# Tuning a minibinder against a bacterial dehydratase

The target was a bacterial 3-hydroxyacyl-[acyl-carrier-protein] dehydratase.

Target sequence: MPMDIKAIEKCIPHRYPFLLVDRVLELVPDERILAVKNVSVSDPFLAGHFPGNPVVPGVLLIEGIAQAAGILGHLYVDGGLSQCLLTEVTHARFRRPVVPGDVVTYDVRVTKRRAPFFWFEAKCLVDGQPVVEVKLSAFIK

Starting binder sequence: SEEEEAEEMLMEFIESYLEKAQKLVEEVEKSDDEEDARDKRILIELYLMRADFLMQLLKNGQAVEYFAN

This is the structural model for those sequences.
Amino acid sequence: MPMDIKAIEKCIPHRYPFLLVDRVLELVPDERILAVKNVSVSDPFLAGHFPGNPVVPGVLLIEGIAQAAGILGHLYVDGGLSQCLLTEVTHARFRRPVVPGDVVTYDVRVTKRRAPFFWFEAKCLVDGQPVVEVKLSAFIK
Amino acid sequence: SEEEEAEEMLMEFIESYLEKAQKLVEEVEKSDDEEDARDKRILIELYLMRADFLMQLLKNGQAVEYFAN
Repeated sequence: MPMDIKAIEKCIPHRYPFLLVDRVLELVPDERILAVKNVSVSDPFLAGHFPGNPVVPGVLLIEGIAQAAGILGHLYVDGGLSQCLLTEVTHARFRRPVVPGDVVTYDVRVTKRRAPFFWFEAKCLVDGQPVVEVKLSAFIK
Repeated sequence: SEEEEAEEMLMEFIESYLEKAQKLVEEVEKSDDEEDARDKRILIELYLMRADFLMQLLKNGQAVEYFAN
């Protein structure tokens, strides 16, 4: 089920400049979310990171994954916007930098749910290649 | 009370983040795998940012609003 930015804003509380999901391409309940962030040279989180060599901070790639997880988790929250608190990151690999012009695909898959706790395996993909791989758990309410 | 419960919950997350960050610092200090150390430094930063955000909610009296249920 695709979602545009207006639909996304009904699921999670994040707004410019900290909303890091532009579109949802696919949402499968209890299974996965596939979402997109277009990285622009004008993105404000690139300021000072680094002069002459803009690179998306690794923490923001995890934050984007968490926002995508929050959109999926919204399906299990009674009304309102979902709040996603990471509990643990049990594995993380940052394979290569993400730069302006990249389109990041967040591929976030549910491996276990014991509400309000969720476990995920997730990747960030650029041009079909994994640039981040992570296992994480979260409290979503 | 609802306020005390929300504040205790945020404090538990803060303490957990700081503990996880400290454990990762120790792992980085012992590591001779530079790629693994780099990945762990990103996670340290993540946990510290999250702890700081939750501490700001506590300082501003916003714990109940954050949970909004």

None of these binders was made or tested; all structures and binding effects were computed.

## Step 1

The change p.Glu35Arg reversed the charge of a helix 2 residue that had no steady target contact. Once it was adopted, the binder was predicted to bind more tightly, and this became the working design. Arg35 lay near the target's like-charged Arg93, which did not explain the gain. Elsewhere, binder Lys20 acquired a hydrogen bond to the backbone of target Thr87.

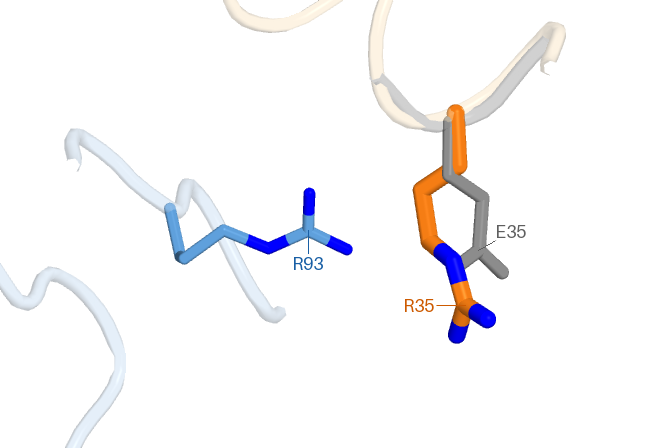
Close-up of p.Glu35Arg beside target Arg93, with the old side chain gray, the new one orange and the target residue blue. The close-ups each come from a single predicted structure, whose polar contacts are dashed; the description keeps to bonds found in a majority of the models.

## Step 2

In p.Asp39Ala + p.Ile42Val + p.Ala68Phe, binder Asp39 had touched target Arg93 and hydrogen-bonded to the Phe94 backbone. Binder Ile42 had rested on target Gly58, Val59 and Phe94, while Ala68 had no steady partner. With these changes in place, modelled binding was far worse, and they were dropped. No reliable binding arrangement emerged, possibly because alanine's side chain cannot supply aspartate's hydrogen bond.

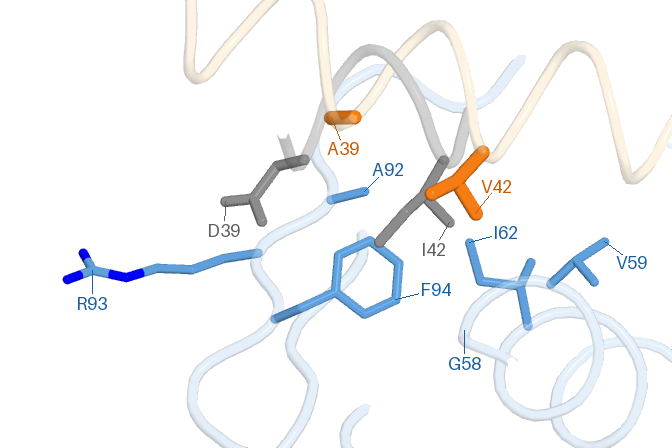
Close-up of p.Asp39Ala + p.Ile42Val with target Gly58, Val59, Ile62, Ala92, Arg93 and Phe94.

## Step 3

Next, p.Ile42Thr replaced the isoleucine lying against target Gly58, Val59 and Phe94. For this variant, the predicted interface was weaker, so isoleucine stayed. Threonine kept those neighbours, but binder Arg38 lost its hydrogen bond to the target's Phe94 backbone. A hydroxyl probably suited this nonpolar patch poorly, since burying it means giving up bonds to water.

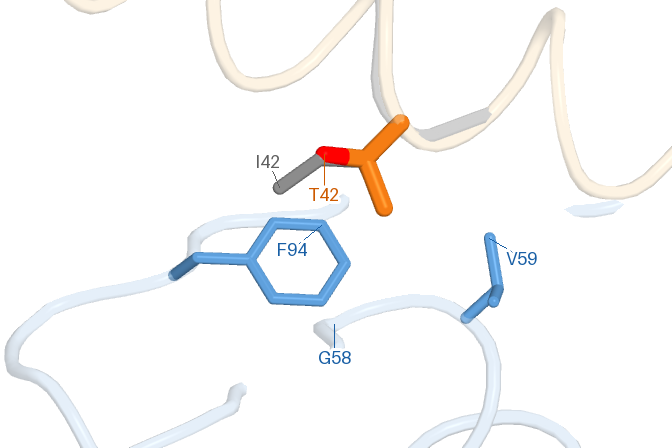
Close-up of p.Ile42Thr with target Gly58, Val59 and Phe94.

## Step 4

The change p.Lys20Met removed a helix 1 lysine that touched target Glu88 and bonded to the Thr87 backbone. Predicted binding suffered badly, and lysine was retained. The binder shifted: Met20 met target Leu85, while binder Met9 left target Phe139 and binder Phe13 left target Leu85 and Thr87. A positive charge near Glu88 may have helped position the helix.

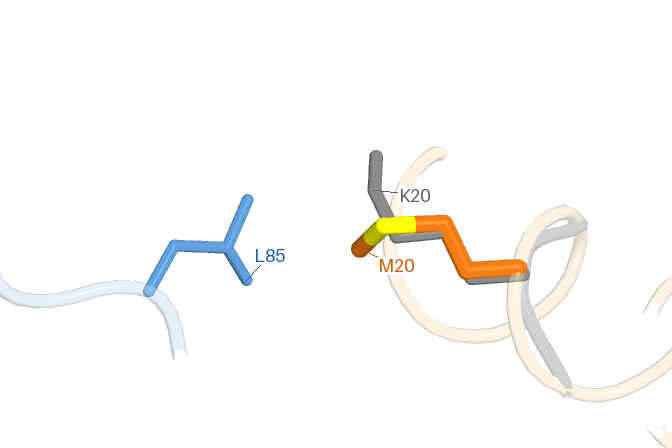
Close-up of p.Lys20Met with target Leu85, the old binder laid onto the new pose.

## Step 5

In p.Lys20Met + p.Tyr66Phe + p.Phe67Ile, the same lysine was replaced along with two helix 3 rings that touched target Leu85. The combination was expected to weaken binding and was set aside. Met20 stayed by target Thr87 and Glu88 without the hydrogen bond, and Phe66 kept tyrosine's contacts. Binder Ile67 and Leu54 both lost hold of Leu85, so thinner nonpolar packing may have contributed.

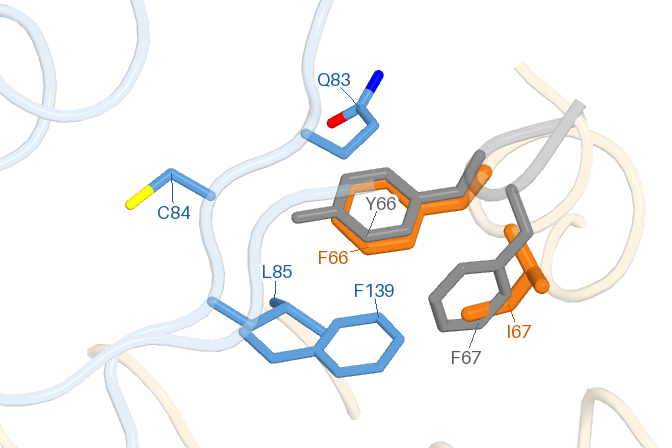
Close-up of p.Tyr66Phe + p.Phe67Ile with target Gln83, Cys84, Leu85 and Phe139.

## Step 6

The set p.Arg38Tyr + p.Arg50Lys + p.Leu54Val altered helix 2. Arg38 had bonded to the target's Phe94 backbone, and Leu54 had touched target Leu85. Arg50 had formed a salt bridge with target Glu63, bonded to the Cys84 backbone and leaned on Leu86. Once these changes were made, the binder was predicted to hold more tightly, and all three entered the working design.

Lys50 kept the salt bridge and Leu86 contact, while Tyr38 and Val54 only grazed the target. Binder Arg35 took over the bond to Phe94 and settled against target Arg93, and binder Asp39 reached target Ala92. This rearrangement may have outweighed losses elsewhere, including binder Lys20's hydrogen bond, but no single change could be credited.

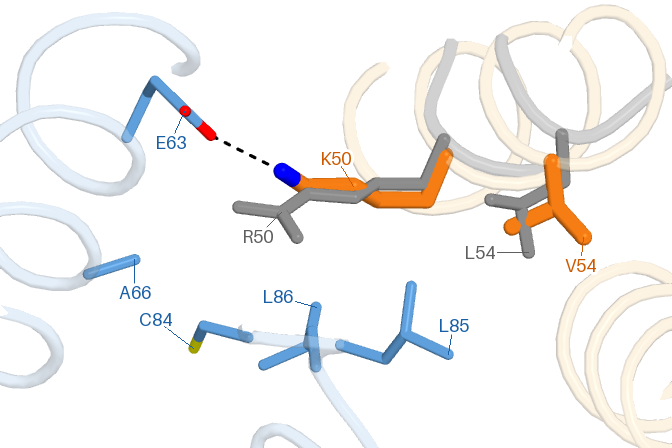
Close-up of p.Arg50Lys + p.Leu54Val with target Glu63, Ala66, Cys84, Leu85 and Leu86.

## Step 7

In p.Phe53Ile + p.Val54Tyr + p.Asn69Met, the first two residues had brushed target Leu85, and the third had no steady contact. With these in place, the binder was modelled as binding worse, so none was kept. Tyr54 pressed against Leu85, Ile53 grazed target Phe18 and Met69 stayed free. Binder Tyr66 traded its side-chain contacts with target Gln83 for a backbone bond, and binder Lys50 left target Leu86, perhaps displaced by the bulkier Tyr54.

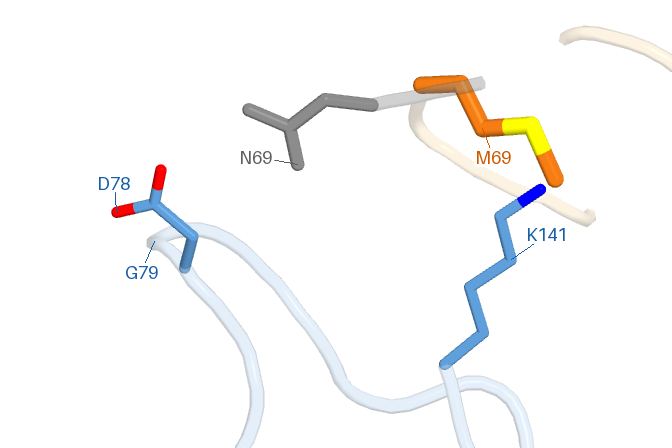
Close-up of p.Asn69Met with target Asp78, Gly79 and Lys141.

## Step 8

Before p.Arg35Ile + p.Glu45Asp + p.Phe67Tyr, binder Arg35 lay against target Arg93 and bonded to the Phe94 backbone. Glu45 skimmed target Val59, and Phe67 touched target Phe139 while its backbone bonded to Lys141. For this variant, the computed interface was far weaker, and the working design stood. Ile35 kept only the Arg93 contact, Asp45 still skimmed Val59, and Tyr67 kept only the backbone bond. Losing the Phe94 bond and ring packing together may have been costly.

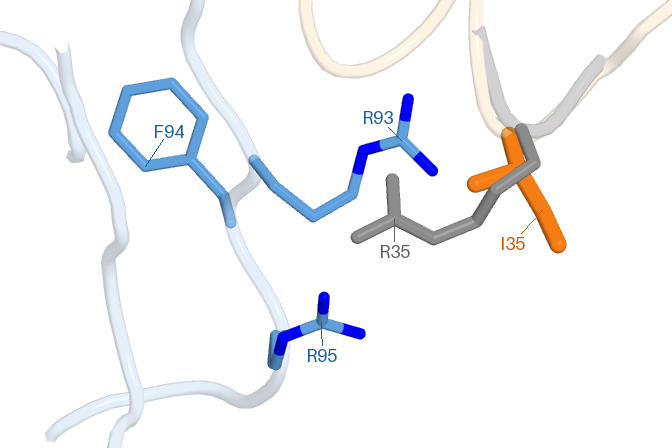
Close-up of p.Arg35Ile with target Arg93, Phe94 and Arg95.

## Step 9

Tried alone, p.Ile42Val shortened the side chain facing target Gly58, Val59 and Phe94. Predicted binding was essentially unaffected, and the change was not taken up. Valine reached the same partners, although binder Arg35 stopped resting on target Arg93. Because valine and threonine are similar in shape, the contrast with step 3 suggested that polarity mattered more here than length.

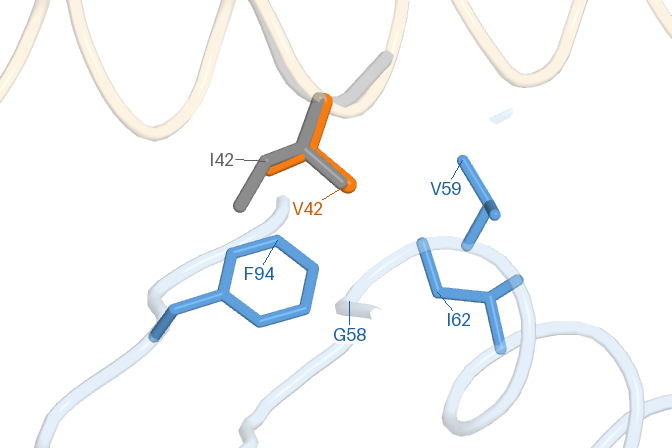
Close-up of p.Ile42Val with target Gly58, Val59, Ile62 and Phe94.

## Step 10

In p.Phe13Met + p.Lys20Glu + p.Asp36Asn, binder Phe13 had covered target Leu85, Thr87 and Phe139, Lys20 had touched target Glu88, and Asp36 had grazed target Arg93. The set was expected to weaken binding greatly and was discarded. The binder could not be placed with confidence. Loss of the ring and repulsion between Glu20 and target Glu88 were both possible causes.

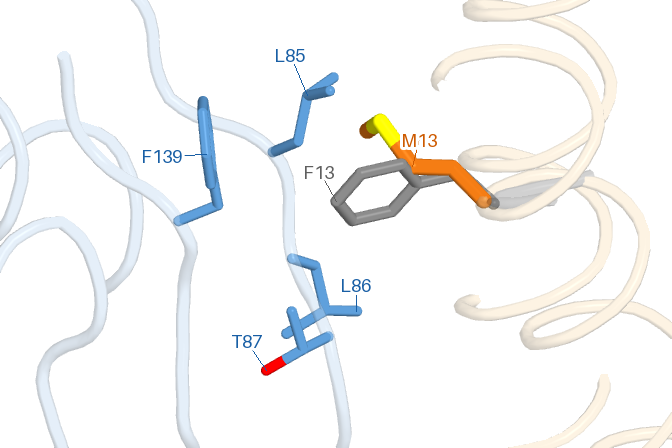
Close-up of p.Phe13Met with target Leu85, Leu86, Thr87 and Phe139, the variant laid onto the earlier design's pose.

## Step 11

The set p.Phe13Tyr + p.Leu43Val + p.Val54Thr altered that same ring, a leucine touching target Val89 and Ala92, and a valine brushing target Leu85. Once these were introduced, the binder was predicted to bind more loosely, and they were dropped. Tyr13 retained only Leu85, Val43 retained only Val89, and Thr54 remained marginal. Reduced packing at positions 13 and 43 was a likely reason.

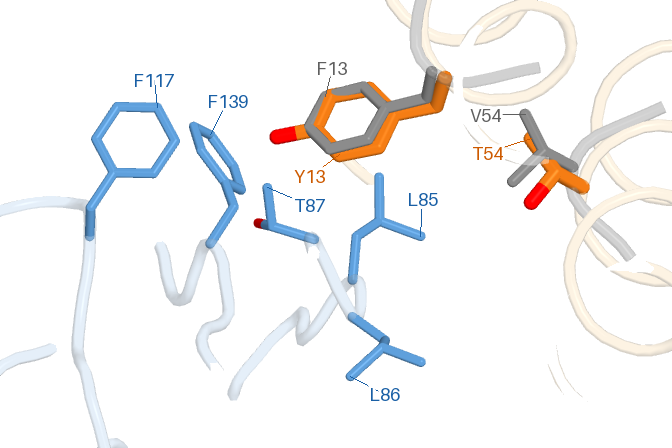
Close-up of p.Phe13Tyr + p.Val54Thr with target Leu85, Leu86, Thr87, Phe117 and Phe139.

## Step 12

The change p.Leu10Gly removed a helix 1 side chain that scarcely reached target Leu85. With glycine in place, the binder plausibly bound about the same, by prediction, and the working design kept leucine. Gly10 made no steady contact, and binder Lys50 left target Leu86. Binder Phe53 and Phe67 met Leu85 and binder Met9 met target Phe139, which may have compensated.

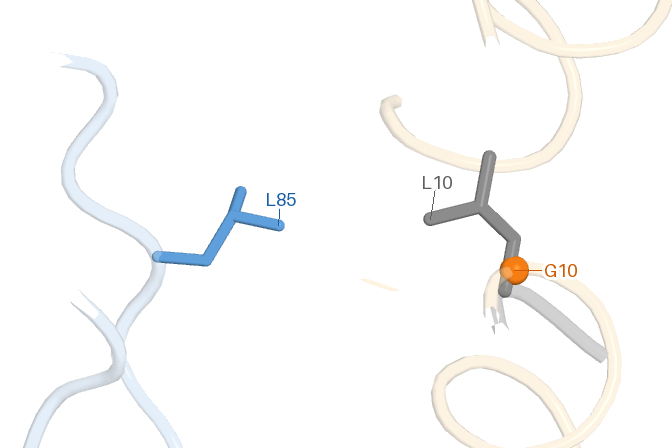
Close-up of p.Leu10Gly with target Leu85.

## Step 13

In p.Gln22Glu + p.Ile42Val + p.Phe67Val, Gln22 had no steady partner, Ile42 had faced target Gly58, Val59 and Phe94, and Phe67 had engaged target Phe139 and Lys141. For this variant, the predicted interface was stronger, and it became the working design.

Glu22 stayed free, Val42 kept isoleucine's partners, and Val67 touched Phe139 without the backbone bond to Lys141. Binder Met9, Met49 and Glu65 gained contacts with target Phe139, Val59 and Gln83, respectively, while binder Arg35 lost its Phe94 bond. Since p.Ile42Val alone had been neutral, the gain probably involved at least one of the other changes.

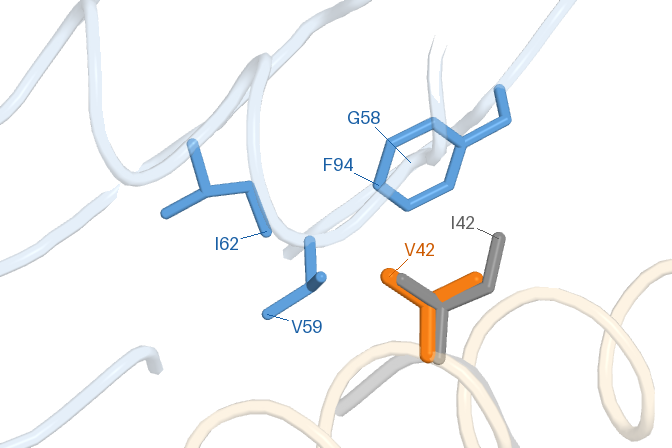
Close-up of p.Ile42Val with target Gly58, Val59, Ile62 and Phe94.

## Step 14

The change p.Tyr17Ser replaced a helix 1 tyrosine that lay against target Leu86 and hydrogen-bonded to its backbone. Computed binding suffered severely, so tyrosine stayed. No dependable complex emerged. Serine also carries a hydroxyl, but was probably too short to reach the target strand, and it offered no ring for packing.

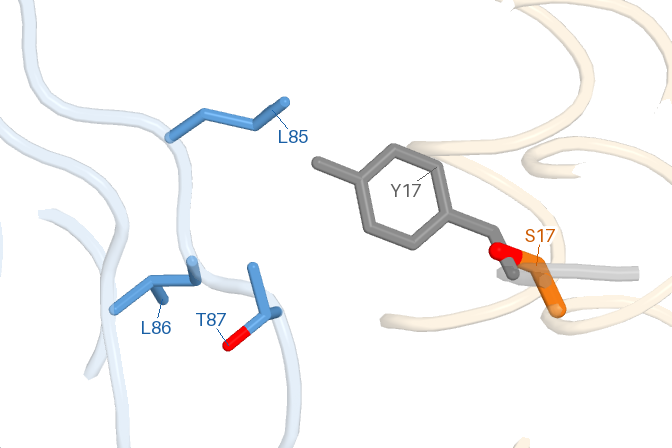
Close-up of p.Tyr17Ser with target Leu85, Leu86 and Thr87.

## Step 15

Before p.Lys20His + p.Tyr38Arg + p.Tyr66Asn, Lys20 touched target Glu88, Tyr38 rested on target Phe94, and Tyr66 bonded to target Gln83 while covering it and Leu85. The combination was expected to weaken binding and was not kept. His20 still met Glu88, but Arg38 had no steady contact and Asn66 hardly reached Gln83. Removing two rings may have loosened the interface, as may the weaker charge at position 20.

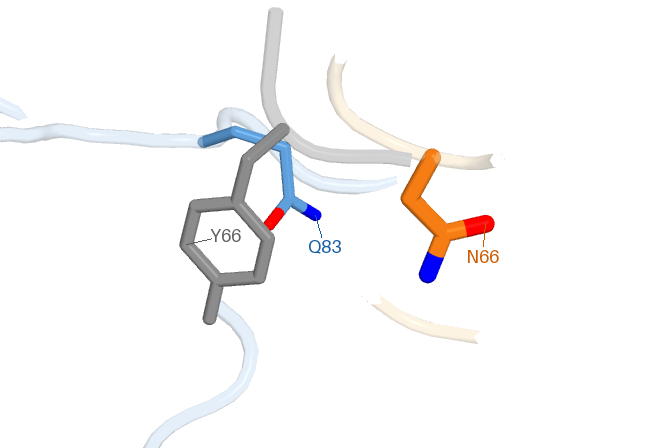
Close-up of p.Tyr66Asn with target Gln83, the old binder laid onto the new pose.

## Step 16

In p.Leu10Ile + p.Asp39Asn + p.Leu46Phe, Leu10 had grazed target Leu85, and Leu46 had touched target Val59, Ile62 and Leu86. Asp39 had lain along target Ala92 to Phe94, with a salt bridge to Arg93 and a bond to the Phe94 backbone. Once these changes were made, the binder was predicted to bind far more loosely, and the working design stood.

Ile10 lost contact, Asn39 bonded to the Ala92 and Phe94 backbones without the salt bridge, and Phe46 additionally reached target Glu63 and Val89. Binder Tyr17, Tyr47 and Lys50 all lost packing against Leu86. Those losses or the missing charge could have been responsible.

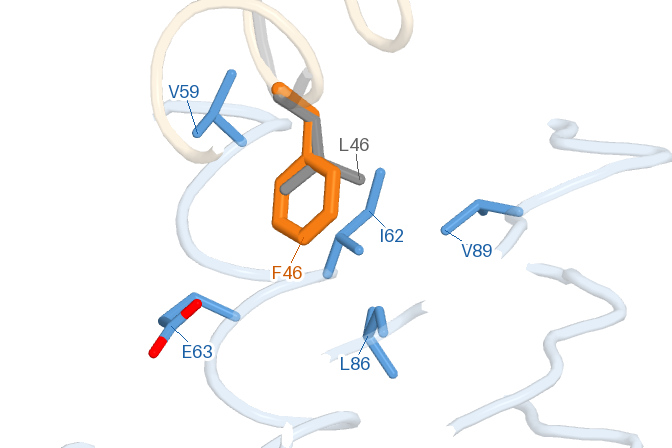
Close-up of p.Leu46Phe with target Val59, Ile62, Glu63, Leu86 and Val89.

## Step 17

The change p.Leu46Tyr replaced the leucine touching target Val59, Ile62 and Leu86. With tyrosine in place, the binder was predicted to bind better, and the change was kept. Tyr46 held those partners, reached target Val89 and hydrogen-bonded to target Glu63. Its ring probably filled the site more fully while its hydroxyl satisfied the carboxylate, which phenylalanine could not do.

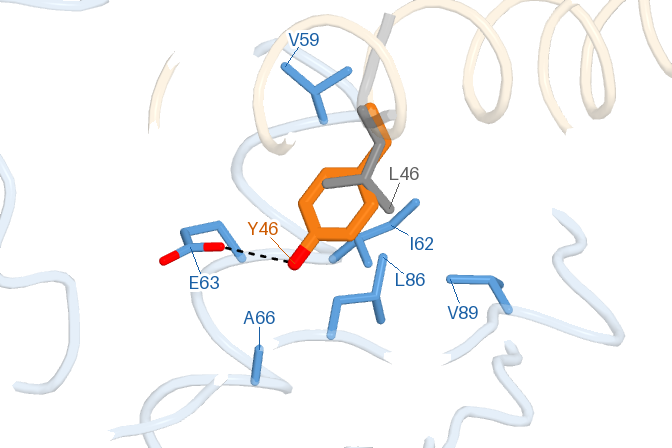
Close-up of p.Leu46Tyr with target Val59, Ile62, Glu63, Ala66, Leu86 and Val89.

## The resulting design

Step 17 gave the best design overall, with a confidently modelled interface and far better predicted binding than the start. It carried p.Gln22Glu + p.Glu35Arg + p.Arg38Tyr + p.Ile42Val + p.Leu46Tyr + p.Arg50Lys + p.Leu54Val + p.Phe67Val.

Final binder sequence: SEEEEAEEMLMEFIESYLEKAEKLVEEVEKSDDERDAYDKRVLIEYYLMKADFVMQLLKNGQAVEYVAN

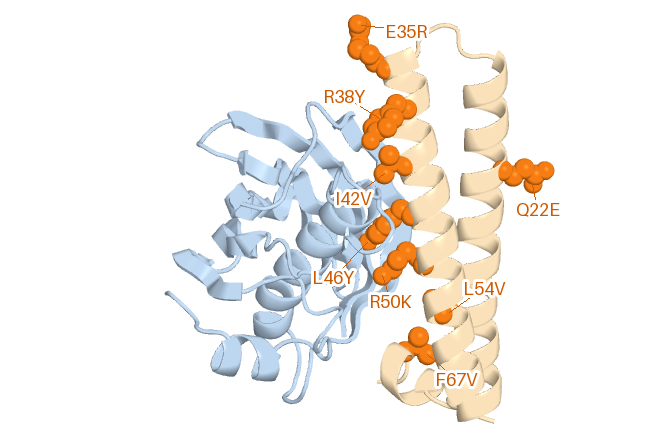
The whole final complex, with the target pale blue, the binder pale orange and side chains that differ from the start as orange spheres.

## What the predictions favored

On binder helix 2, the predictions favored nonpolar isoleucine or valine at 42, against target Val59 and Phe94, and tyrosine at 46, combining packing with a bond to target Glu63. Arginine was preferred to glutamate at 35. The best design also held Asp39 against target Arg93 and Phe94, Leu43 against target Val89 and Ala92, and Lys50 against Glu63, although these positions were only varied in combinations. Binder Tyr47, bonded to the Val89 backbone, was never varied.

Along the target strand from Leu85 to Glu88, the clearest preferences were binder Tyr17, with its long reach to the backbone, and positively charged Lys20. Combined changes also pointed to phenylalanine at binder position 13 and tyrosine at 66, while valine sufficed at 67 beside target Phe139.

The predictions argued against a polar side chain at binder position 42, a short one at 17 and loss of the positive charge at 20. Less directly, they discouraged neutralizing Asp39 or removing the rings at 13 and 66.